# Binder design notes: putative methyltransferase domain-containing protein (Sordariomycetidae)

The target was a putative methyltransferase domain-containing protein from Sordariomycetidae; the sequence may cover one domain of it.

Target sequence: MPENGPLKRWSDLMVEAGEKSGFSLTTCGQAADMMQNAGFVDIGRIPFKWPINQWPREPKWKEVGQCTEHNFHHGVETMMLALFTRFMGWTREEVVEFSNAVKQEFHDVRKHAYFDLYVTYGRKP

Starting binder sequence: SDVEVEFEVAGNSVIVTVTIDGFTLPPEVLFGSFLYGPQLSFPVRNPDGEEYLIVLSLNMKVKYDDDDDDDD

The two are predicted to dock like this:
Amino acid sequence: MPENGPLKRWSDLMVEAGEKSGFSLTTCGQAADMMQNAGFVDIGRIPFKWPINQWPREPKWKEVGQCTEHNFHHGVETMMLALFTRFMGWTREEVVEFSNAVKQEFHDVRKHAYFDLYVTYGRKP
Amino acid sequence: SDVEVEFEVAGNSVIVTVTIDGFTLPPEVLFGSFLYGPQLSFPVRNPDGEEYLIVLSLNMKVKYDDDDDDDD
Repeated sequence: MPENGPLKRWSDLMVEAGEKSGFSLTTCGQAADMMQNAGFVDIGRIPFKWPINQWPREPKWKEVGQCTEHNFHHGVETMMLALFTRFMGWTREEVVEFSNAVKQEFHDVRKHAYFDLYVTYGRKP
Repeated sequence: SDVEVEFEVAGNSVIVTVTIDGFTLPPEVLFGSFLYGPQLSFPVRNPDGEEYLIVLSLNMKVKYDDDDDDDD
């Protein structure tokens, strides 16, 4: 099991905040079911491992990881302020302190951390 | 259907290009849209007039690669 460091804790809290806000951050696998229920056909799904930083060796994915790292470094505090104070009862001071810890771990290339990204498609008959 | 997906970094953004049966959609920006959630959806029509819906979804539940298919 990965350790419960700031990154893992942040991810779990983001999932919880998403559920409370009504905008789930884990329902990406349900798009195909939603399409099927709406009458779409020829439904498919393409998975990708979306790296959080430059840990991949393949140049294309290393570059994607570098971009993800920069976006999250500059955006994670604001994202947490929007979600954690509103839906999780956190103070602004708690968010700032925790976001700094998360940023430090987000850069750790030894974790080989990623998010699942799915491209789901369906044809309307 | 033959669906291909390309990702390209442009500055501080990732540009997503989806091709369906040789028809390439206009690029979409994947990051920076948390106000709309971690999903992007858009309709597309291929050259034969068939309508598709494309959904790009990011799961914020972090995972770790090399956290070991061969851990025993």

All structures and binding outcomes on this page were computed, and none was measured in the laboratory.

## 1. S57->D/D65->S

This step made two mutations in the template, meaning the best design so far: S57->D in strand 5 of the binder and D65->S in its second helix. The pair was predicted to be neutral, so the template was unchanged. S57 had touched target C28 and paired backbone to backbone with target Y118, and D57 did both as well. D65 had formed a salt bridge with target K49 and packed against W55 and Y114. S65 lost the salt bridge and the W55 contact but kept Y114 and the backbone pairing with H112. Serine has no charge to offer K49, so this salt bridge probably added little to predicted binding.

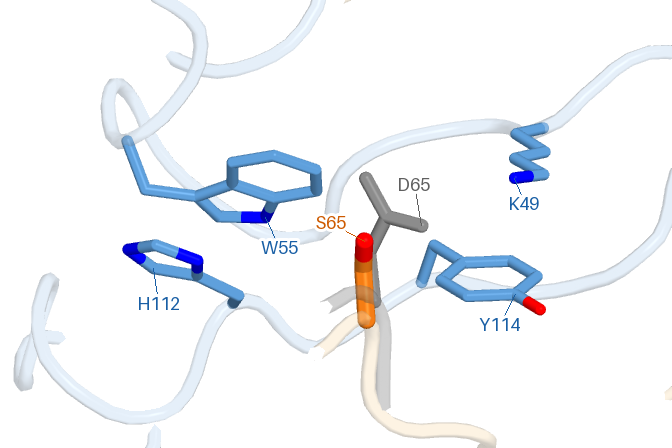
Close-up of D65->S, with the old side chain in gray, the new one in orange and target residues K49, W55, H112 and Y114 in blue. Dashes in these pictures mark polar contacts in a single prediction; a bond that most other predictions lack is treated as absent in the text.

## 2. S13->A

The mutation S13->A, in strand 2 of the binder, was expected to leave affinity about where it was. The template kept S13. The serine had made only marginal contact with target C67, and the alanine did the same. The two side chains are similar in size and differ mainly by a hydroxyl group. That hydroxyl had no listed partner on the target, which probably explains why removing it mattered so little.

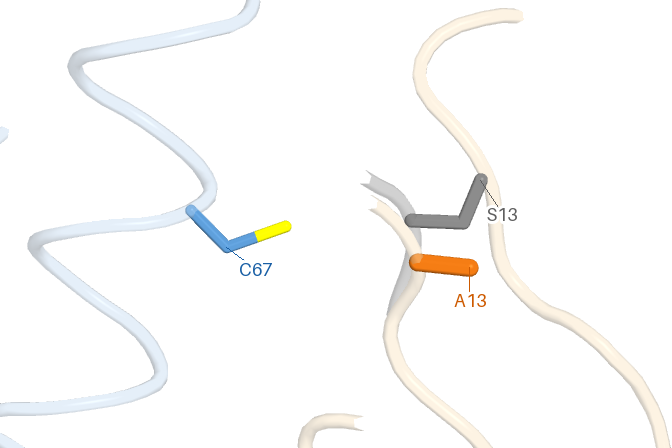
Close-up of S13->A beside target residue C67.

## 3. V3->F

V3, in the first strand of the binder, was replaced by the much larger, aromatic F. The V3->F design was predicted to bind about as well as the template, and V3 stayed. The valine had rested against target residues I46 and Y121. The phenylalanine kept Y121 but lost I46. A bigger hydrophobic side chain therefore did not bring more contacts here, and the exchange of one greasy group for another was probably close to even.

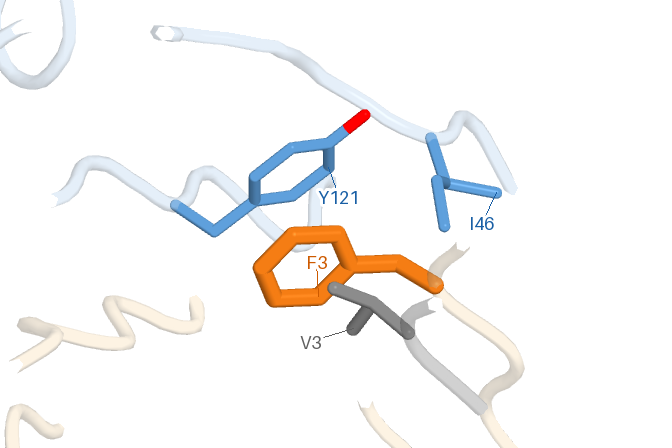
Close-up of V3->F with target residues I46 and Y121.

## 4. N12->D

In the loop after strand 1, N12->D put a negative charge in place of a neutral amide. It was predicted to be neutral, and the template carried on with N12. The binder's backbone at this position had hydrogen-bonded to target N71, and it still did so with aspartate. The new side chain also packed against target H70. Since the hydrogen bond came from the backbone, it probably depended little on which of these two side chains was present.

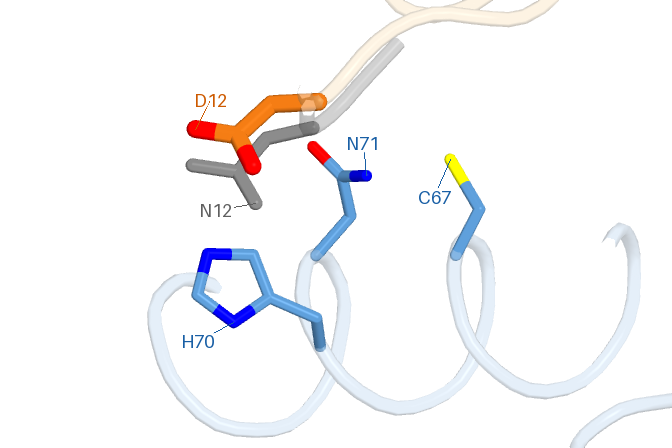
Close-up of N12->D with target residues C67, H70 and N71.

## 5. L58->I/N59->I

Two neighbors at the end of strand 5 were changed together, L58->I and N59->I. No real change in affinity was expected, and neither mutation was kept. L58 had packed on target W50, F115 and L117, whereas I58 held only F115. At the next position, I59 gave up T26, gained Y118, and kept C28, D116 and the backbone pairing with D116. Elsewhere, binder M60 lost its backbone pairing with target L25, while F31 gained contact with N71. Isoleucine is as greasy as leucine, which may have softened the loss at 58, but the two mutations were not tested apart.

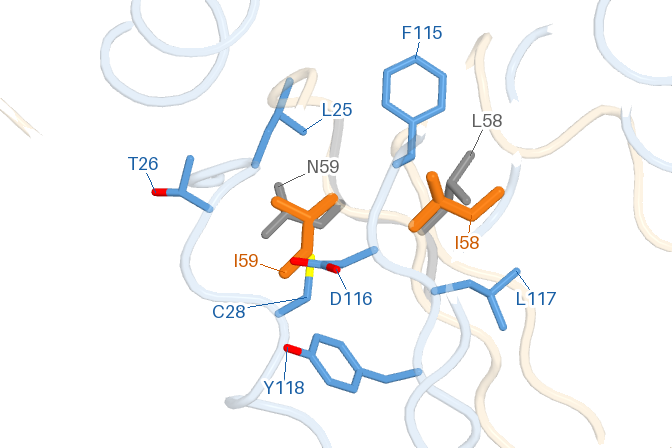
Close-up of N59->I and L58->I with target residues L25, T26, C28, F115, D116, L117 and Y118.

## 6. V9->I

V9->I added one carbon to a side chain near the end of the binder's first strand. The mutation was predicted to be neutral, leaving V9 in the template. V9 had packed on target E63, V64 and C67. I9 stayed against E63 and V64 but no longer reached C67. Both residues are hydrophobic and similar in size, so a small effect is unsurprising.

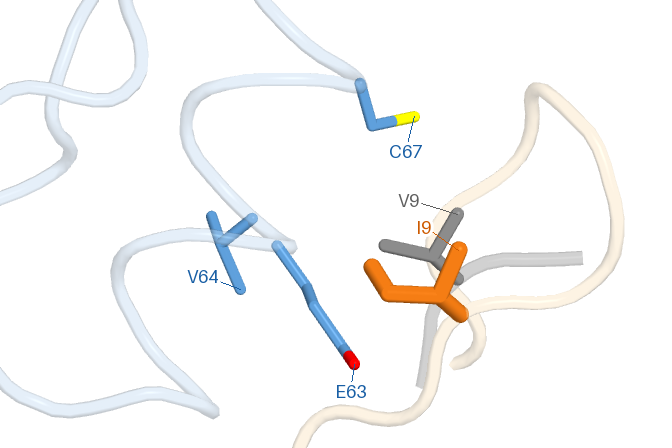
Close-up of V9->I with target residues E63, V64 and C67.

## 7. V5->N/L58->A

Here a strand 1 valine became polar, V5->N, and a strand 5 leucine was cut short, L58->A. The double mutant was predicted to be strongly deleterious, far worse than the template, and was dropped. V5 had packed on target F48 and V119, and N5 kept only F48. L58 had packed on W50, F115 and L117, and A58 was left with marginal contacts to L25, C28, D116 and L117. New contacts from binder F7 to K60 and from I20 to Y121 did not make up for this. The likely reason is the loss of hydrophobic contact, though the step cannot say how much each mutation cost.

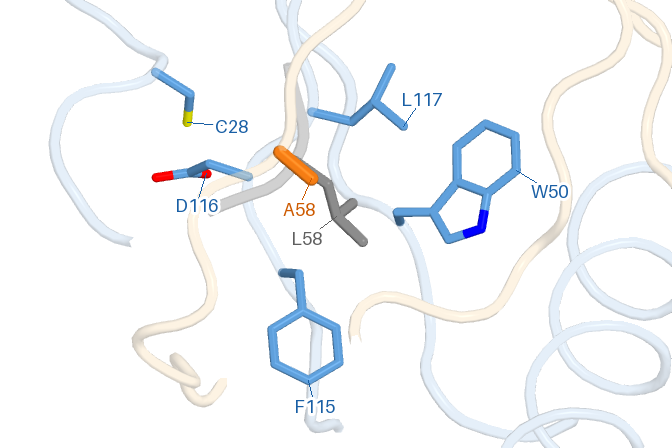
Close-up of L58->A with target residues C28, W50, F115, D116 and L117.

## 8. E51->Q

E51->Q removed a negative charge from strand 5, opposite the positively charged target residue K124. Affinity was expected to be unaffected, and the template still had E51. The backbone pairing between position 51 and K124 remained. The side chain's packing on K124 was lost, as was a contact between binder N59 and target D116. The surviving backbone pairing may have been enough to hold this edge, with the glutamate's charge adding little.

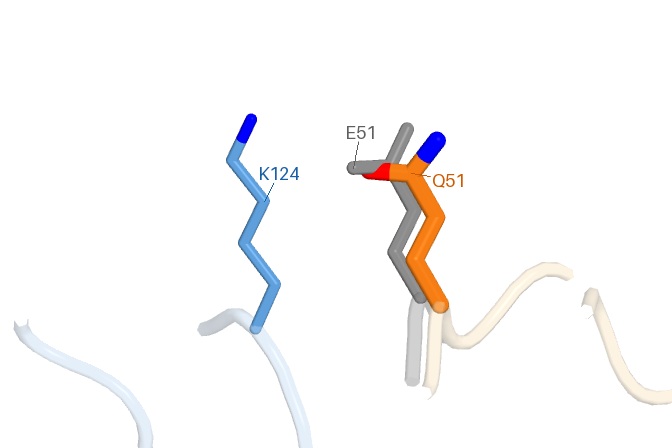
Close-up of E51->Q with target residue K124.

## 9. V55->H

V55, in the middle of strand 5, was exchanged for the larger and more polar H. The V55->H design was predicted to do neither better nor worse than the template, which kept its valine. V55 had packed on target A31 and M35 and paired through its backbone with T120. H55 kept A31 and the pairing but lost M35. Further away, binder V3 lost I46 and I54 lost Y121, while F31 picked up N71. Greasy neighbors would normally favor valine, so the contacts do not explain why histidine was tolerated so well.

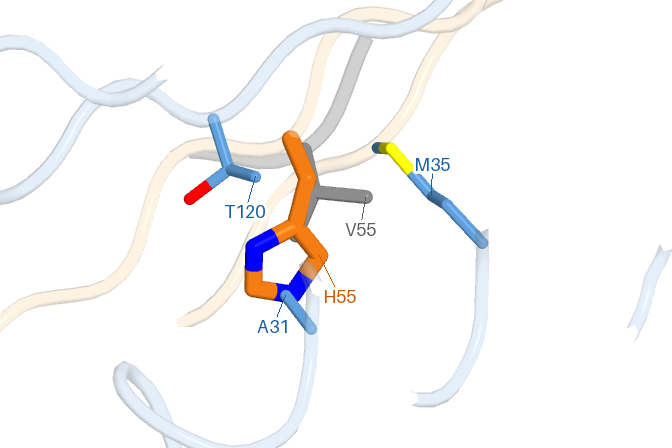
Close-up of V55->H with target residues A31, M35 and T120.

## 10. E50->P/K63->M

This step joined E50->P in strand 5 with K63->M in the loop that follows it. Together they were predicted to be neutral, and the template retained E50 and K63. E50 had only grazed target R123, while P50 packed against it. K63 had formed a salt bridge with target D116 and packed on D116 and Y114. M63 lost D116 altogether but kept Y114, including the backbone pairing. Nearby, binder M60 lost its backbone hydrogen bond to S11, and V62 traded K8 for W10. Methionine cannot replace lysine's charge, yet any cost was small or was offset elsewhere in the design.

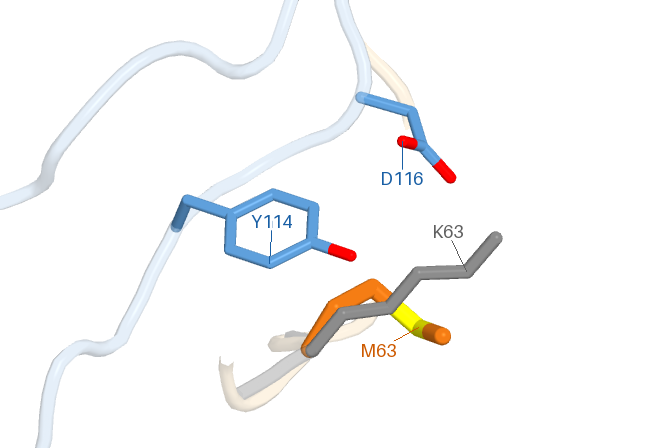
Close-up of K63->M with target residues Y114 and D116.

## 11. D65->S

D65->S, seen earlier alongside S57->D, was now made alone. It was again predicted to be neutral, and D65 remained in the template. The salt bridge to target K49 disappeared, as before. This time S65 kept its packing on both W55 and Y114, along with the backbone pairing to H112. Binder N59 lost its contact with D116. With no second mutation to blur the result, the salt bridge again looked dispensable, perhaps because the other contacts at this position survived without it.

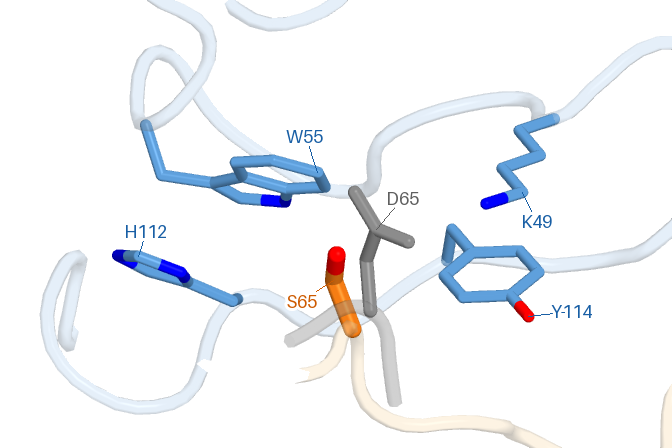
Close-up of D65->S with target residues K49, W55, H112 and Y114.

## 12. L53->I

L53->I moved a branch point within a strand 5 side chain without changing its size. It was expected neither to enhance nor to reduce affinity, and the template went on with L53. Both versions packed on target M35 and F40, and both paired backbone to backbone with G122. Binder F31 gained contacts with C67 and N71. The near-identical contacts fit the result: the two residues are equally large and similarly hydrophobic.

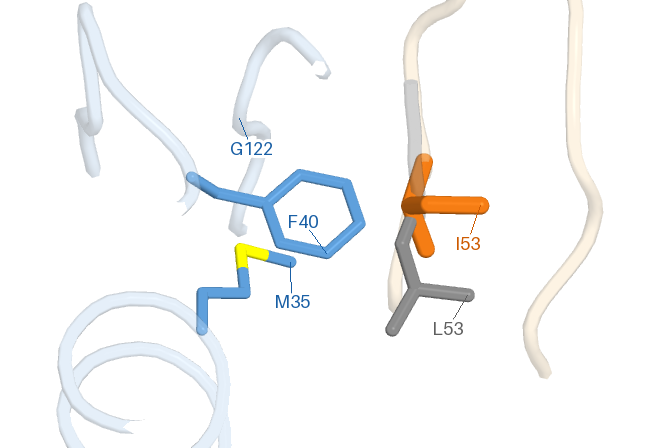
Close-up of L53->I with target residues M35, F40 and G122.

## 13. M60->R

In the loop after strand 5, M60->R replaced a flexible hydrophobic side chain with a long, positively charged one. The mutation was predicted to be beneficial, so R60 entered the template. M60 had packed on target W10, L25, F72 and M79. R60 gave up all four and packed on M14 instead, while keeping its backbone hydrogen bonds to S11 and L25. In the binder's first helix, L35 gained contacts with T68 and N71, and the side chain of Y36 gained a hydrogen bond to the backbone of N71. These helix contacts may have contributed, but the arginine's own contacts do not clearly explain the gain.

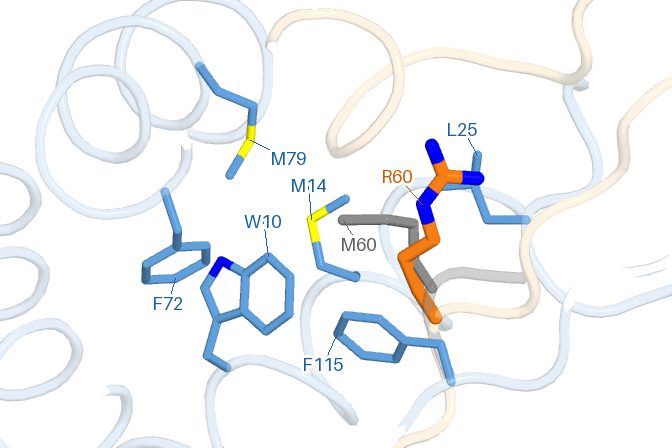
Close-up of M60->R with target residues W10, M14, L25, F72, M79 and F115.

## 14. V14->L

With R60 in place, V14->L enlarged a hydrophobic side chain in strand 2. It was predicted to bind about equally well, and V14 was retained. V14 had packed on target W50 and C67, and L14 kept both while adding V64. Other contacts shifted both ways: binder V5 gained I46 and N59 gained C28, but V3 lost I46, N12 lost H70, and F7 swapped W61 for V119. The extra reach of leucine was probably balanced by these losses.

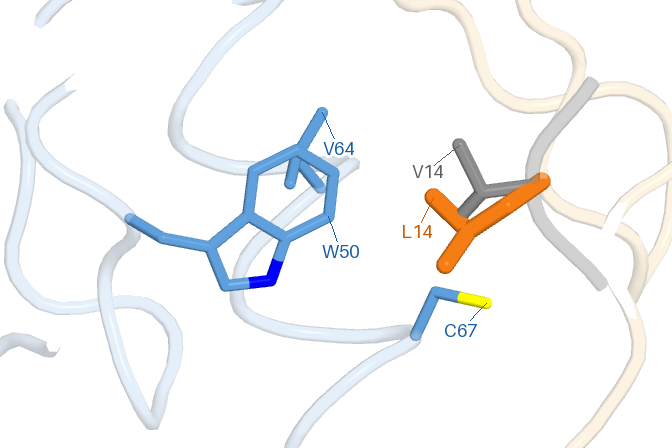
Close-up of V14->L with target residues W50, V64 and C67.

## 15. K63->L/D65->P

Both charged residues near the end of the interface were replaced at once, by K63->L and D65->P. The pair was predicted to be neutral, and the template held on to K63 and D65. L63 lost the salt bridge with target D116 but still packed on D116 and Y114 and kept its backbone pairing with Y114. P65 lost the salt bridge with K49, the W55 contact and the backbone pairing with H112, though it still packed on H112 and Y114. Binder R60 also lost its backbone hydrogen bond to S11. The remaining packing may have compensated for the missing charges.

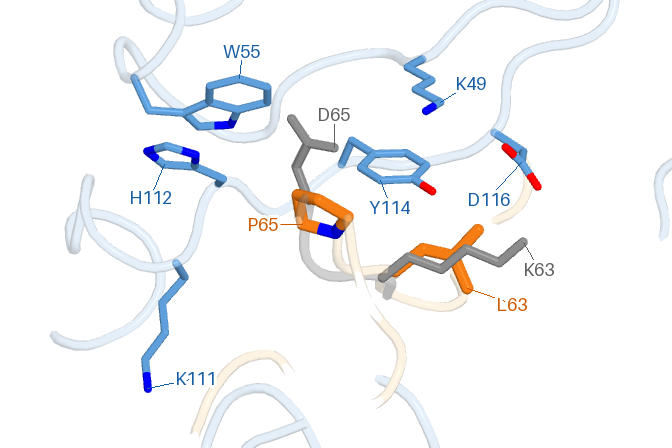
Close-up of K63->L and D65->P with target residues K49, W55, K111, H112, Y114 and D116.

## 16. F31->Y/Y36->F

Here a hydroxyl was added at one position and removed at another: F31->Y in a loop and Y36->F in the first helix. The double mutant was predicted to bind better than the template, and both mutations were adopted. Neither F31 nor Y31 made a steady contact with the target. The side chain of Y36 had hydrogen-bonded to the backbone of N71, F72 and V76. F36 lost those bonds, kept its packing on F72, G75, V76 and M79, and added W10. Phenylalanine is more hydrophobic than tyrosine and may suit these mostly greasy neighbors better, but the two mutations were never separated.

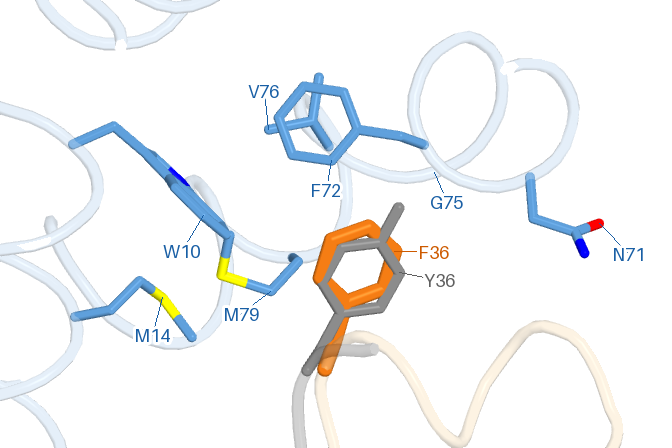
Close-up of Y36->F with target residues W10, M14, N71, F72, G75, V76 and M79.

## Resulting design

The best design overall was the one from step 16, which carried M60->R, F31->Y and Y36->F. It was predicted to bind better than the starting binder.

Final binder sequence: SDVEVEFEVAGNSVIVTVTIDGFTLPPEVLYGSFLFGPQLSFPVRNPDGEEYLIVLSLNRKVKYDDDDDDDD

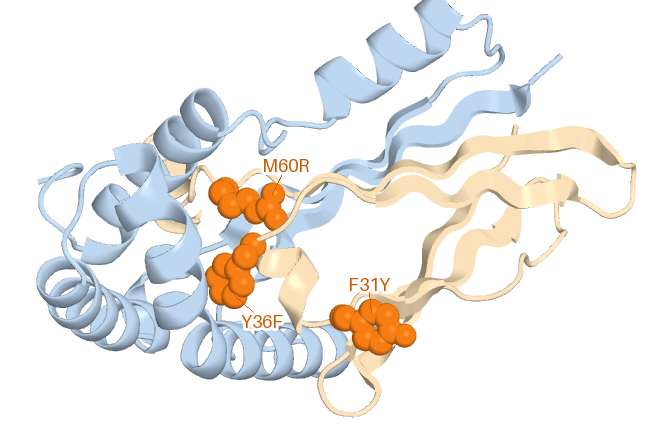
The whole final complex, with the target in pale blue, the binder in pale orange, and the side chains that differ from the start as orange spheres.

## What this target wants from a binder

The predictions favor a binder whose strand 5 pairs with the target strand running from Y118 to K124. Backbone pairing at positions 51, 53, 55 and 57 survived every mutation tried there, and the side chains proved fairly interchangeable.

Hydrophobic side chains should cover target F48, W50, F115, L117 and V119, the job of binder V5, F7 and L58. Isoleucine at 58 was tolerated alongside N59->I. Alanine at 58 combined with asparagine at 5 was the one severe failure, so it is prudent to avoid shrinking the first or making the second polar, though the blame cannot be divided.

The first helix should present hydrophobic residues, such as L35 and F36, to target W10, F72, V76 and M79. Phenylalanine at 36 looks promising, but it was tested only together with F31->Y. At position 60, arginine was favored over methionine, for reasons the contacts leave open.

Salt bridges to target K49 and D116 appear optional: D65->S was neutral alone, and K63 was replaced without predicted cost, though always with a partner mutation. Small changes in size at positions 3, 9, 14 and 53 also brought no predicted gain, so they look like poor places to seek large improvements.